The starting design is an antibody Fv that sits against a largely helical surface of its target, a DUF3820 family protein.

Target sequence: MNLGSSPDPNHLIELANYKMPFGKYEGRYLANIPEYYFVWFKQKGFPEGKLGRMMAEMYELKLNGLEGLVQKLIKK

Starting design: VH: EVQLVESGGGLVQPGGSLRLSCAASGFSSSYFTSHWVRQAPGKGLEWVASILASVSYTSYADSVKGRFTISADTSKNTAYLQMNSLRAEDTAVYYCARVESVSYGGINQRGFAYWGQGTLVTVSS VL: DIQMTQSPSSLSASVGDRVTITCRASQSISYYLAWYQQKPGKAPKLLIYSASILQSGVPSRFSGSRSGTDFTLTISSLQPEDFATYYCQQAKSGRRTFGQGTKVEIK

Structure prediction before any mutation:
């Protein structure tokens, strides 16, 4: 993956519309899950695979006050 | 130990260019995020630019948009600020800063917990 | 952008004094407010995040509070090492903005 290039718009749209597949917030868009839930996973370890990568990206956005970047892309 | 070190500052004429570097150590390299903040002599703090490399996102203050470019080389854990078309009002100490990557208690910690020592840019005839 | 109006711009105080510094946000920023301390020639140091939570290693004489869009930093008993300039910062948006700063000087 070449970092520093322009954002892949399909990736941002996919991230924005990714839903939690289990747990307390099952079915909720990751962008709308409270940050404390991501803090717990950060400490425990994010899940393996695509879910874990998406959660780690969303966590970084939330830490920097930028979750609004993807919230605008949520399909209604 | 977590550390940020800026370099590349100096004296330059108006219209000139400089590239600043911010070398980071002790941080996870998987999701690289960096912020630039500047402080003109005797003045307050002004956010300049941010990069979130994992999603290829950059943002700029209106005062520098079109003239400054933020980038990163995640293999070197280093962020860069390319400054073109420099003006006298760009004279400042330039800091790089980062948020804490680990939060406890479920509280969003968006404060800049880590700062470099700063590098001085002087734009003068 | 969200403007942060910080007051006062400076104040003089004695060791032991209770000091308060205020910031007002131009729009709702929820609790996303940080306070920094800066001494001459040094980088800023994070004191408080999320309006009221002390950063690790910050003495308990520092506290922060929020009422709507008004935020207050309080130093309950000023110490010699607290003479510095203090800045608030909104962290609601990625386009961070700072107050203009408050210089706390020895009376």

All structures here are computed, and every verdict on binding comes from a prediction about the interface, not a measurement. Numbering is sequential along each chain. Antibody residues are marked VH or VL, and unmarked residues belong to the target.

VH makes the main contacts. Its first loop, CDR-H1, meets target Ala56, Glu60 and Asn64, while CDR-H2 covers a patch formed by Leu12, Leu61, Leu66 and Leu69. CDR-H3 lies over Leu63 and reaches the helix bearing Glu35, Val39 and Gln43. Each round mutates the template, the best design so far.

## Round 1: VH 56

VH Ser56Gly removes a small side chain that rests on target Pro7. Predicted binding is unchanged, and the starting design remains the template. Glycine only grazes Pro7, which suggests that this loop contact contributes little.

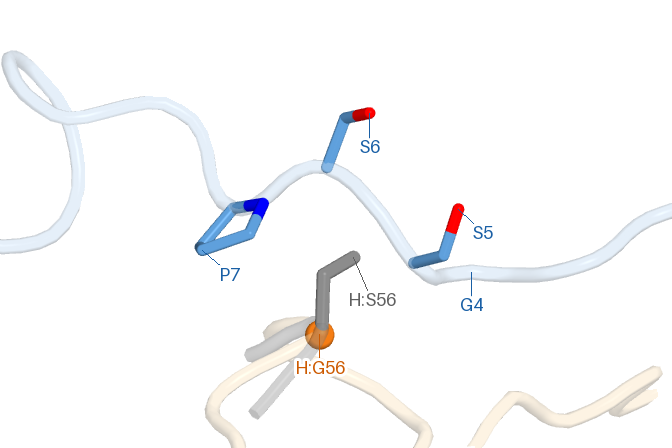
VH Ser56Gly, with the old side chain in gray, the new residue in orange and target Gly4, Ser5, Ser6 and Pro7 in blue. In every panel, a dashed line is a polar contact in that particular model; the discussion ignores those that don't recur across predictions.

## Round 2: VH 55 and 103

VH Val55Leu is paired with VH Ser103Gln. The valine touches Leu12 and Glu57, while the serine lies against Val39 and makes a backbone hydrogen bond to Gln43. The pair is predicted to strengthen binding and enters the template.

Leucine keeps the valine's partners and adds Leu15 and Leu61. Glutamine spans Val39 and Leu63, though without the bond to Gln43. Both longer side chains plausibly bury more nonpolar surface, but neither can be credited alone.

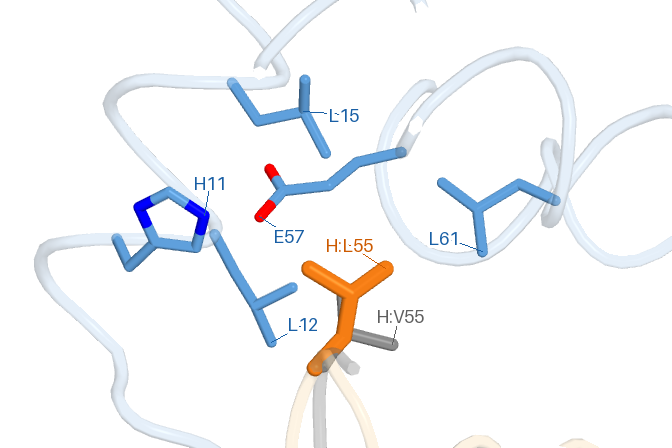
VH Val55Leu with target His11, Leu12, Leu15, Glu57 and Leu61.

## Round 3: VH 57

VH Tyr57Arg replaces an aromatic ring lying across Leu66 and Leu69. By the model, this variant is less likely to bind, and it is dropped. Arginine reaches Pro7 and Leu69 but leaves Leu66, and VH Ser54 loses its hydrogen bond to Glu60. A flexible, charged side chain is probably a poorer cover for the leucines than a broad ring.

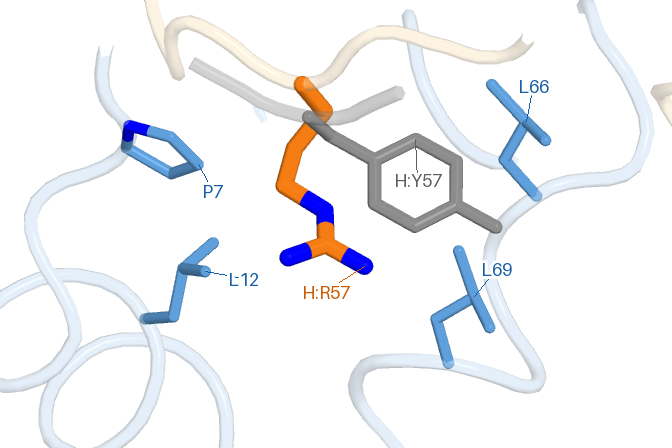
VH Tyr57Arg with target Pro7, Leu12, Leu66 and Leu69.

## Round 4: VH 33 and 110

VH Thr33Ser comes with VH Arg110Leu. The threonine hydrogen-bonds to Glu60 and touches Asn64. The arginine forms salt bridges with Glu35 and Glu67, bonds to the Lys62 backbone and rests on Gly65. Together the mutations are expected to hurt, so the template stands.

Serine bonds to Asn64 instead of Glu60, and leucine settles against Leu63 and Asn64. Loss of the positive charge between two glutamates is the likeliest cause, although this round does not isolate it.

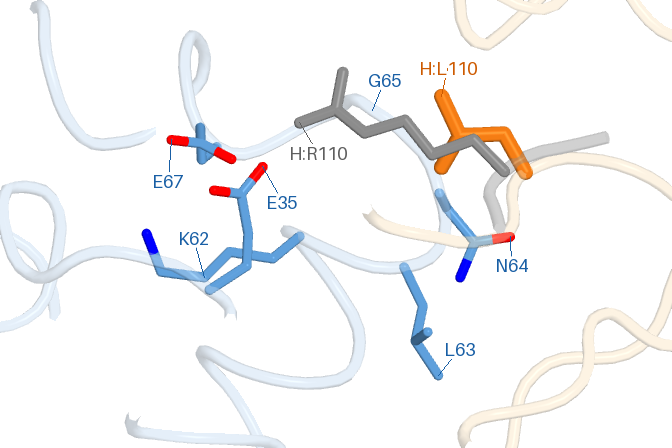
VH Arg110Leu with target Glu35, Lys62, Leu63, Asn64, Gly65 and Glu67.

## Round 5: VH 33

VH Thr33Val puts a methyl in place of the hydroxyl on the residue that bonds to Glu60 and touches Asn64. The model finds binding about equally likely, and threonine stays. Valine keeps the Asn64 contact, but Glu60 loses its bonds to this position and to VH Ser54. Those bonds seem dispensable, perhaps because water serves the glutamate nearly as well.

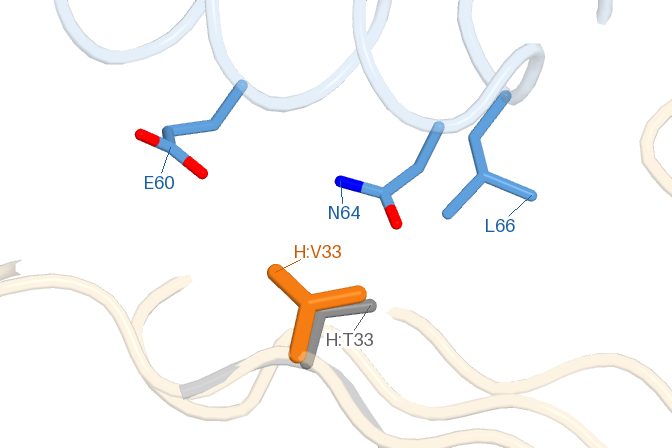
VH Thr33Val with target Glu60, Asn64 and Leu66.

## Round 6: VH 108

VH Asn108Met exchanges an amide that touches Glu35 and Leu63 and hydrogen-bonds to the Lys62 backbone. The variant is more likely to bind, by the model, and becomes the template.

Methionine gives up the hydrogen bond but fits among Glu35, Val39, Tyr59, Lys62 and Leu63, and VH Arg110 now also touches Leu63. The site seems to reward nonpolar bulk between the two helices. Even glutamate and lysine can line such a site, since their charges sit at the ends of hydrocarbon stems.

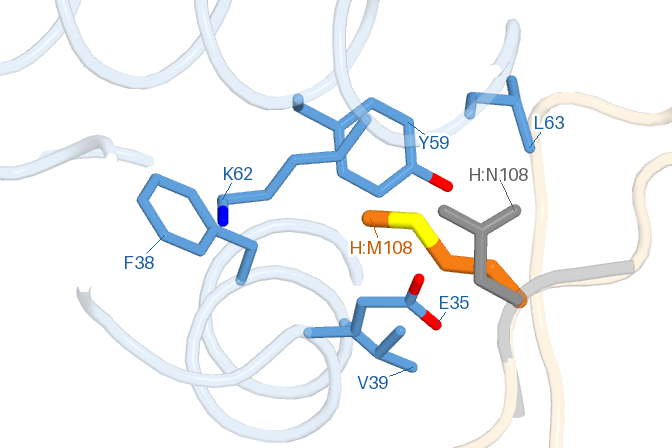
VH Asn108Met with target Glu35, Phe38, Val39, Tyr59, Lys62 and Leu63.

## Round 7: VH 101 and VL 93

VH Ser101Gly and VL Ser93Thr alter two serines, the first with a backbone hydrogen bond to Tyr59 and the second just brushing Asn64 and Gly65. No change in binding is expected, and neither is kept. Glycine loses the bond and only skims Lys42 and Tyr59, while threonine stays at the margin. Neither serine appears essential.

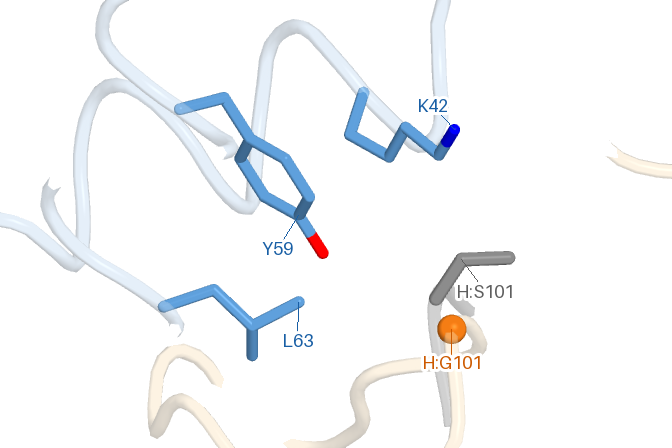
VH Ser101Gly with target Lys42, Tyr59 and Leu63.

## Round 8: VH 31, 56 and 109

This round combines VH Tyr31Ser, VH Ser56Gly and VH Gln109Ile. The tyrosine leans on Ala56, the serine skirts Gly4 through Pro7, and the glutamine scarcely reaches Leu63. Predicted binding holds level, leaving the template as it is. All three replacements make only glancing contact, and VH Ser101 loses its bond to Tyr59. The isoleucine probably buries too little surface to matter.

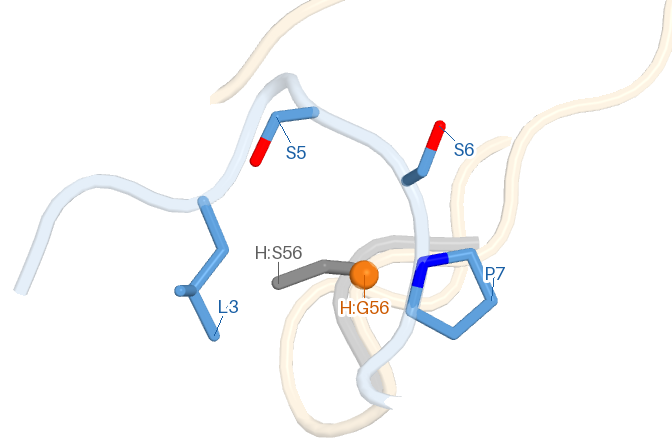
VH Ser56Gly with target Leu3, Ser5, Ser6 and Pro7.

## Round 9: VL 93

VL Ser93Thr now appears alone, at a serine on the fringe of Asn64 and Gly65. It is expected neither to help nor to hurt and is not adopted. Threonine merely brushes Gly65, so its extra methyl apparently finds nothing to fill.

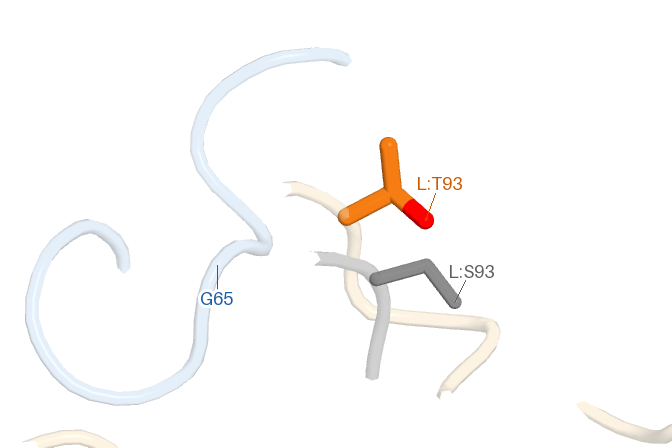
VL Ser93Thr with target Gly65.

## Round 10: VH 31, 101 and 108

VH Tyr31Arg, VH Ser101Val and VH Met108Pro change the tyrosine on Ala56, the serine bonded to Tyr59 and the methionine between the helices. The combination is predicted to weaken binding greatly and is discarded.

Arginine makes only faint contact, and valine preserves the backbone bond. Proline retains just Glu35 of the methionine's partners, while VH Gln103 leaves Val39. Proline is the main suspect, since it vacates the nonpolar site and constrains the backbone, but the other mutations may contribute.

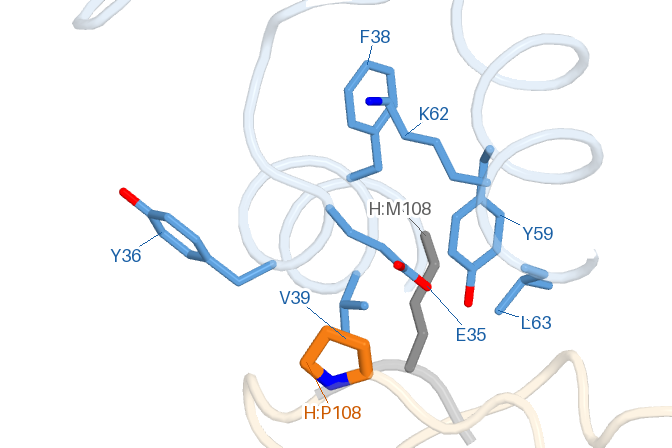
VH Met108Pro with target Glu35, Tyr36, Phe38, Val39, Tyr59, Lys62 and Leu63.

## Round 11: VH 31

VH Tyr31Ser, by itself, removes the ring that leans on Ala56. Binding is predicted to stay about the same, and the template keeps tyrosine. Serine hardly reaches Glu60, while VH Ser54 regains its bond to that glutamate. The contact with Ala56 looks optional.

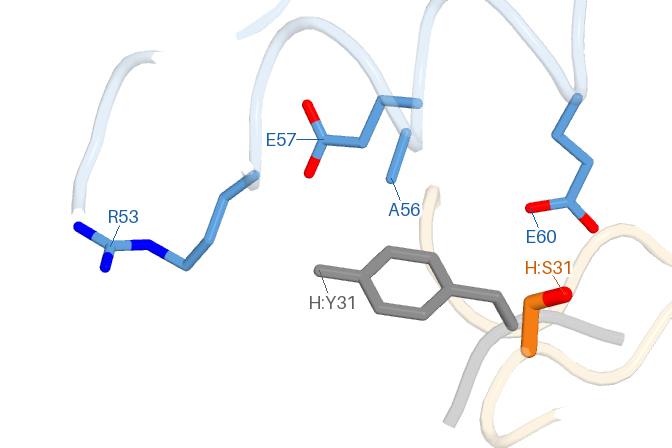
VH Tyr31Ser with target Arg53, Ala56, Glu57 and Glu60.

## Round 12: VH 56 and 108

VH Ser56Gly accompanies VH Met108Ile. The serine lies loosely beside Gly4 through Pro7, and the methionine contacts Glu35, Val39, Tyr59, Lys62 and Leu63. By the model, the variant is about as likely to bind as the template, which is retained.

Glycine remains peripheral. Isoleucine meets all the methionine's partners and adds a backbone hydrogen bond to Glu35, suggesting that a branched hydrophobic side chain fills this site comparably well.

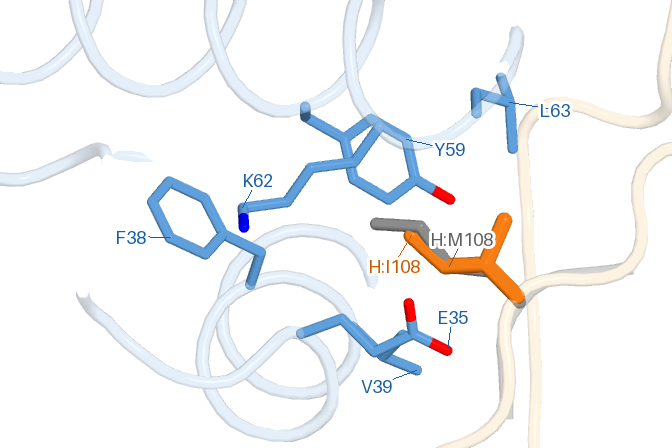
VH Met108Ile with target Glu35, Phe38, Val39, Tyr59, Lys62 and Leu63.

## Round 13: VH 32, 55 and 110

The mutations are VH Phe32Leu, VH Leu55Ala and VH Arg110Thr. The phenylalanine grazes Glu60, and the leucine sits against Glu57 and Leu61. The arginine pairs with Glu35 and Glu67, bonds to the Lys62 backbone and touches Leu63. The set is expected to hurt and is not carried forward.

VH Leu32 has no lasting contact, VH Ala55 only brushes Pro7 and Leu12, and VH Thr110 keeps Leu63 alone. Lost packing and lost charge pairing are both plausible causes.

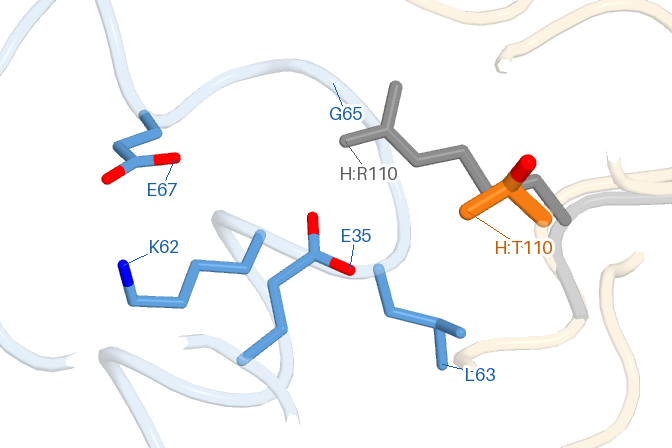
VH Arg110Thr with target Glu35, Lys62, Leu63, Gly65 and Glu67.

## Round 14: VH 33, 56 and 102

VH Thr33Ser and VH Ser56Gly join VH Val102Tyr. In this template the threonine bonds to Glu60 and Asn64, the serine skirts the target's N-terminal loop, and the valine has no stable target contact. The trio is predicted to strengthen binding and enters the template.

VH Ser33 bonds to Asn64 and makes a backbone bond to Glu60, the glycine stays marginal, and the tyrosine finds no steady partner. Elsewhere VL Arg96 gains a bond to Asn64, while VH Ser101 loses its bond to Tyr59, VH Gln103 its contact with Val39, and VH Arg110 its salt bridge to Glu67. These contacts do not clearly explain the gain, and no single mutation can claim it.

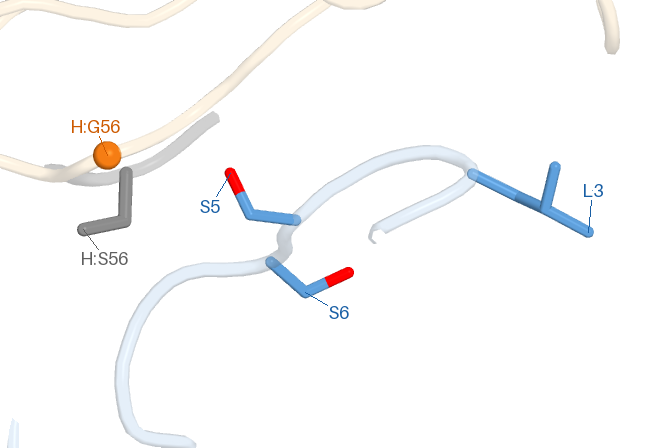
VH Ser56Gly with target Leu3, Ser5 and Ser6.

## Round 15: VH 104, VH 108 and VL 32

VH Tyr104Gln, VH Met108His and VL Tyr32Ser are made together. The VH tyrosine grazes Val39 and Gln43, the methionine contacts Glu35, Tyr59, Lys62 and Leu63, and the VL tyrosine hydrogen-bonds to Glu35. The result is far less likely to bind, by the model, and the template stands.

Neither glutamine nor serine engages the target. Histidine bonds to Glu35 and keeps Tyr59 and Leu63 but loses Lys62, and CDR-H1 also sheds contacts. A polar ring may suit this site poorly, though losing either tyrosine could also matter.

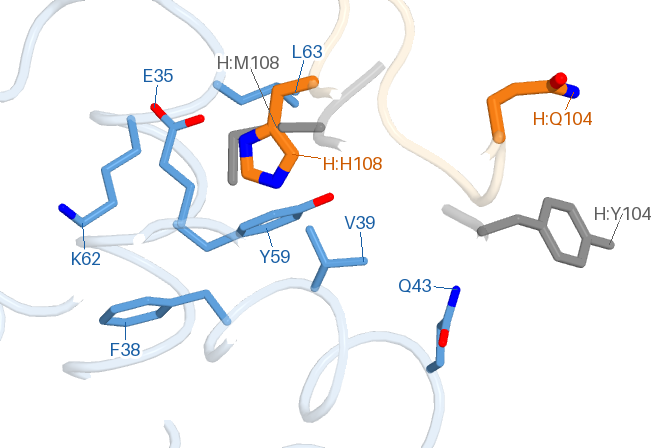
VH Met108His and VH Tyr104Gln with target Glu35, Phe38, Val39, Gln43, Tyr59, Lys62 and Leu63.

## Round 16: VH 101 and VL 93

VH Ser101Gly and VL Ser93Thr return on the current template, where the serines lightly touch Lys42 and Asn64, respectively. Predicted binding is about level, and neither is kept. Both replacements make only passing contact, consistent with positions at the edge of the interface.

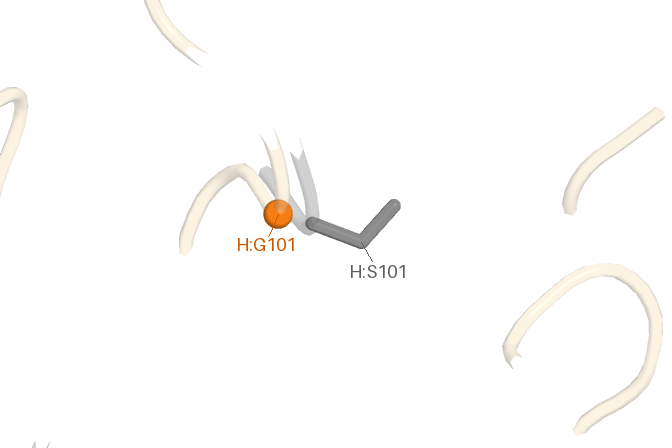
VH Ser101Gly, with no target residue near enough to be drawn.

## The final design and what the target favors

The best design is the template from round 14, carrying VH Thr33Ser, Val55Leu, Ser56Gly, Val102Tyr, Ser103Gln and Asn108Met. By the model it is far more likely to bind than the starting design, although confidence in its interface is only moderate.

Final design: VH: EVQLVESGGGLVQPGGSLRLSCAASGFSSSYFSSHWVRQAPGKGLEWVASILASLGYTSYADSVKGRFTISADTSKNTAYLQMNSLRAEDTAVYYCARVESYQYGGIMQRGFAYWGQGTLVTVSS VL: DIQMTQSPSSLSASVGDRVTITCRASQSISYYLAWYQQKPGKAPKLLIYSASILQSGVPSRFSGSRSGTDFTLTISSLQPEDFATYYCQQAKSGRRTFGQGTKVEIK

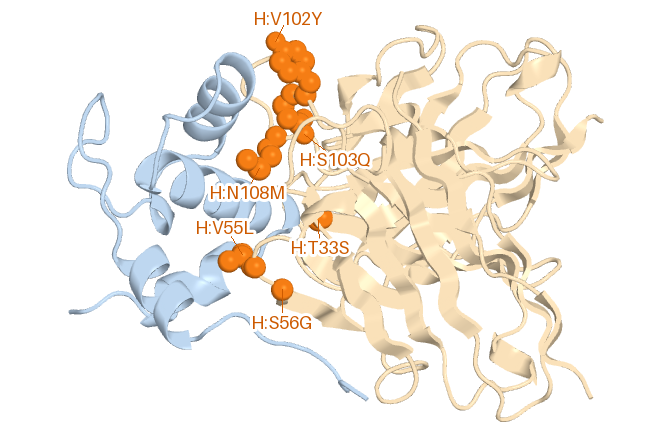
The final complex, with the target in pale blue, the binder in pale orange and side chains that differ from the start as orange spheres.

The predictions favor nonpolar cover at two sites. Between the helices bearing Glu35 and Leu63, they prefer methionine at VH 108, with isoleucine apparently comparable. Asparagine does less well, and proline and histidine occur only in strongly disfavored combinations. Over the leucine patch, they prefer tyrosine to arginine at VH 57 and probably a leucine-sized side chain at VH 55.

Around these sites, the favored design pairs VH Arg110 and VL Tyr32 with Glu35, and offers Asn64 hydrogen bonds from VH Ser33, VL Arg96 and the VL Gly94 backbone. VH 31, 56, 101 and 109 and VL 93 tolerate some substitution with little predicted effect. What the predictions discourage is putting charge on the leucine patch, making VH 108 short or polar and, on the evidence of combined mutations, shrinking VH 55 or removing the positive charge at VH 110.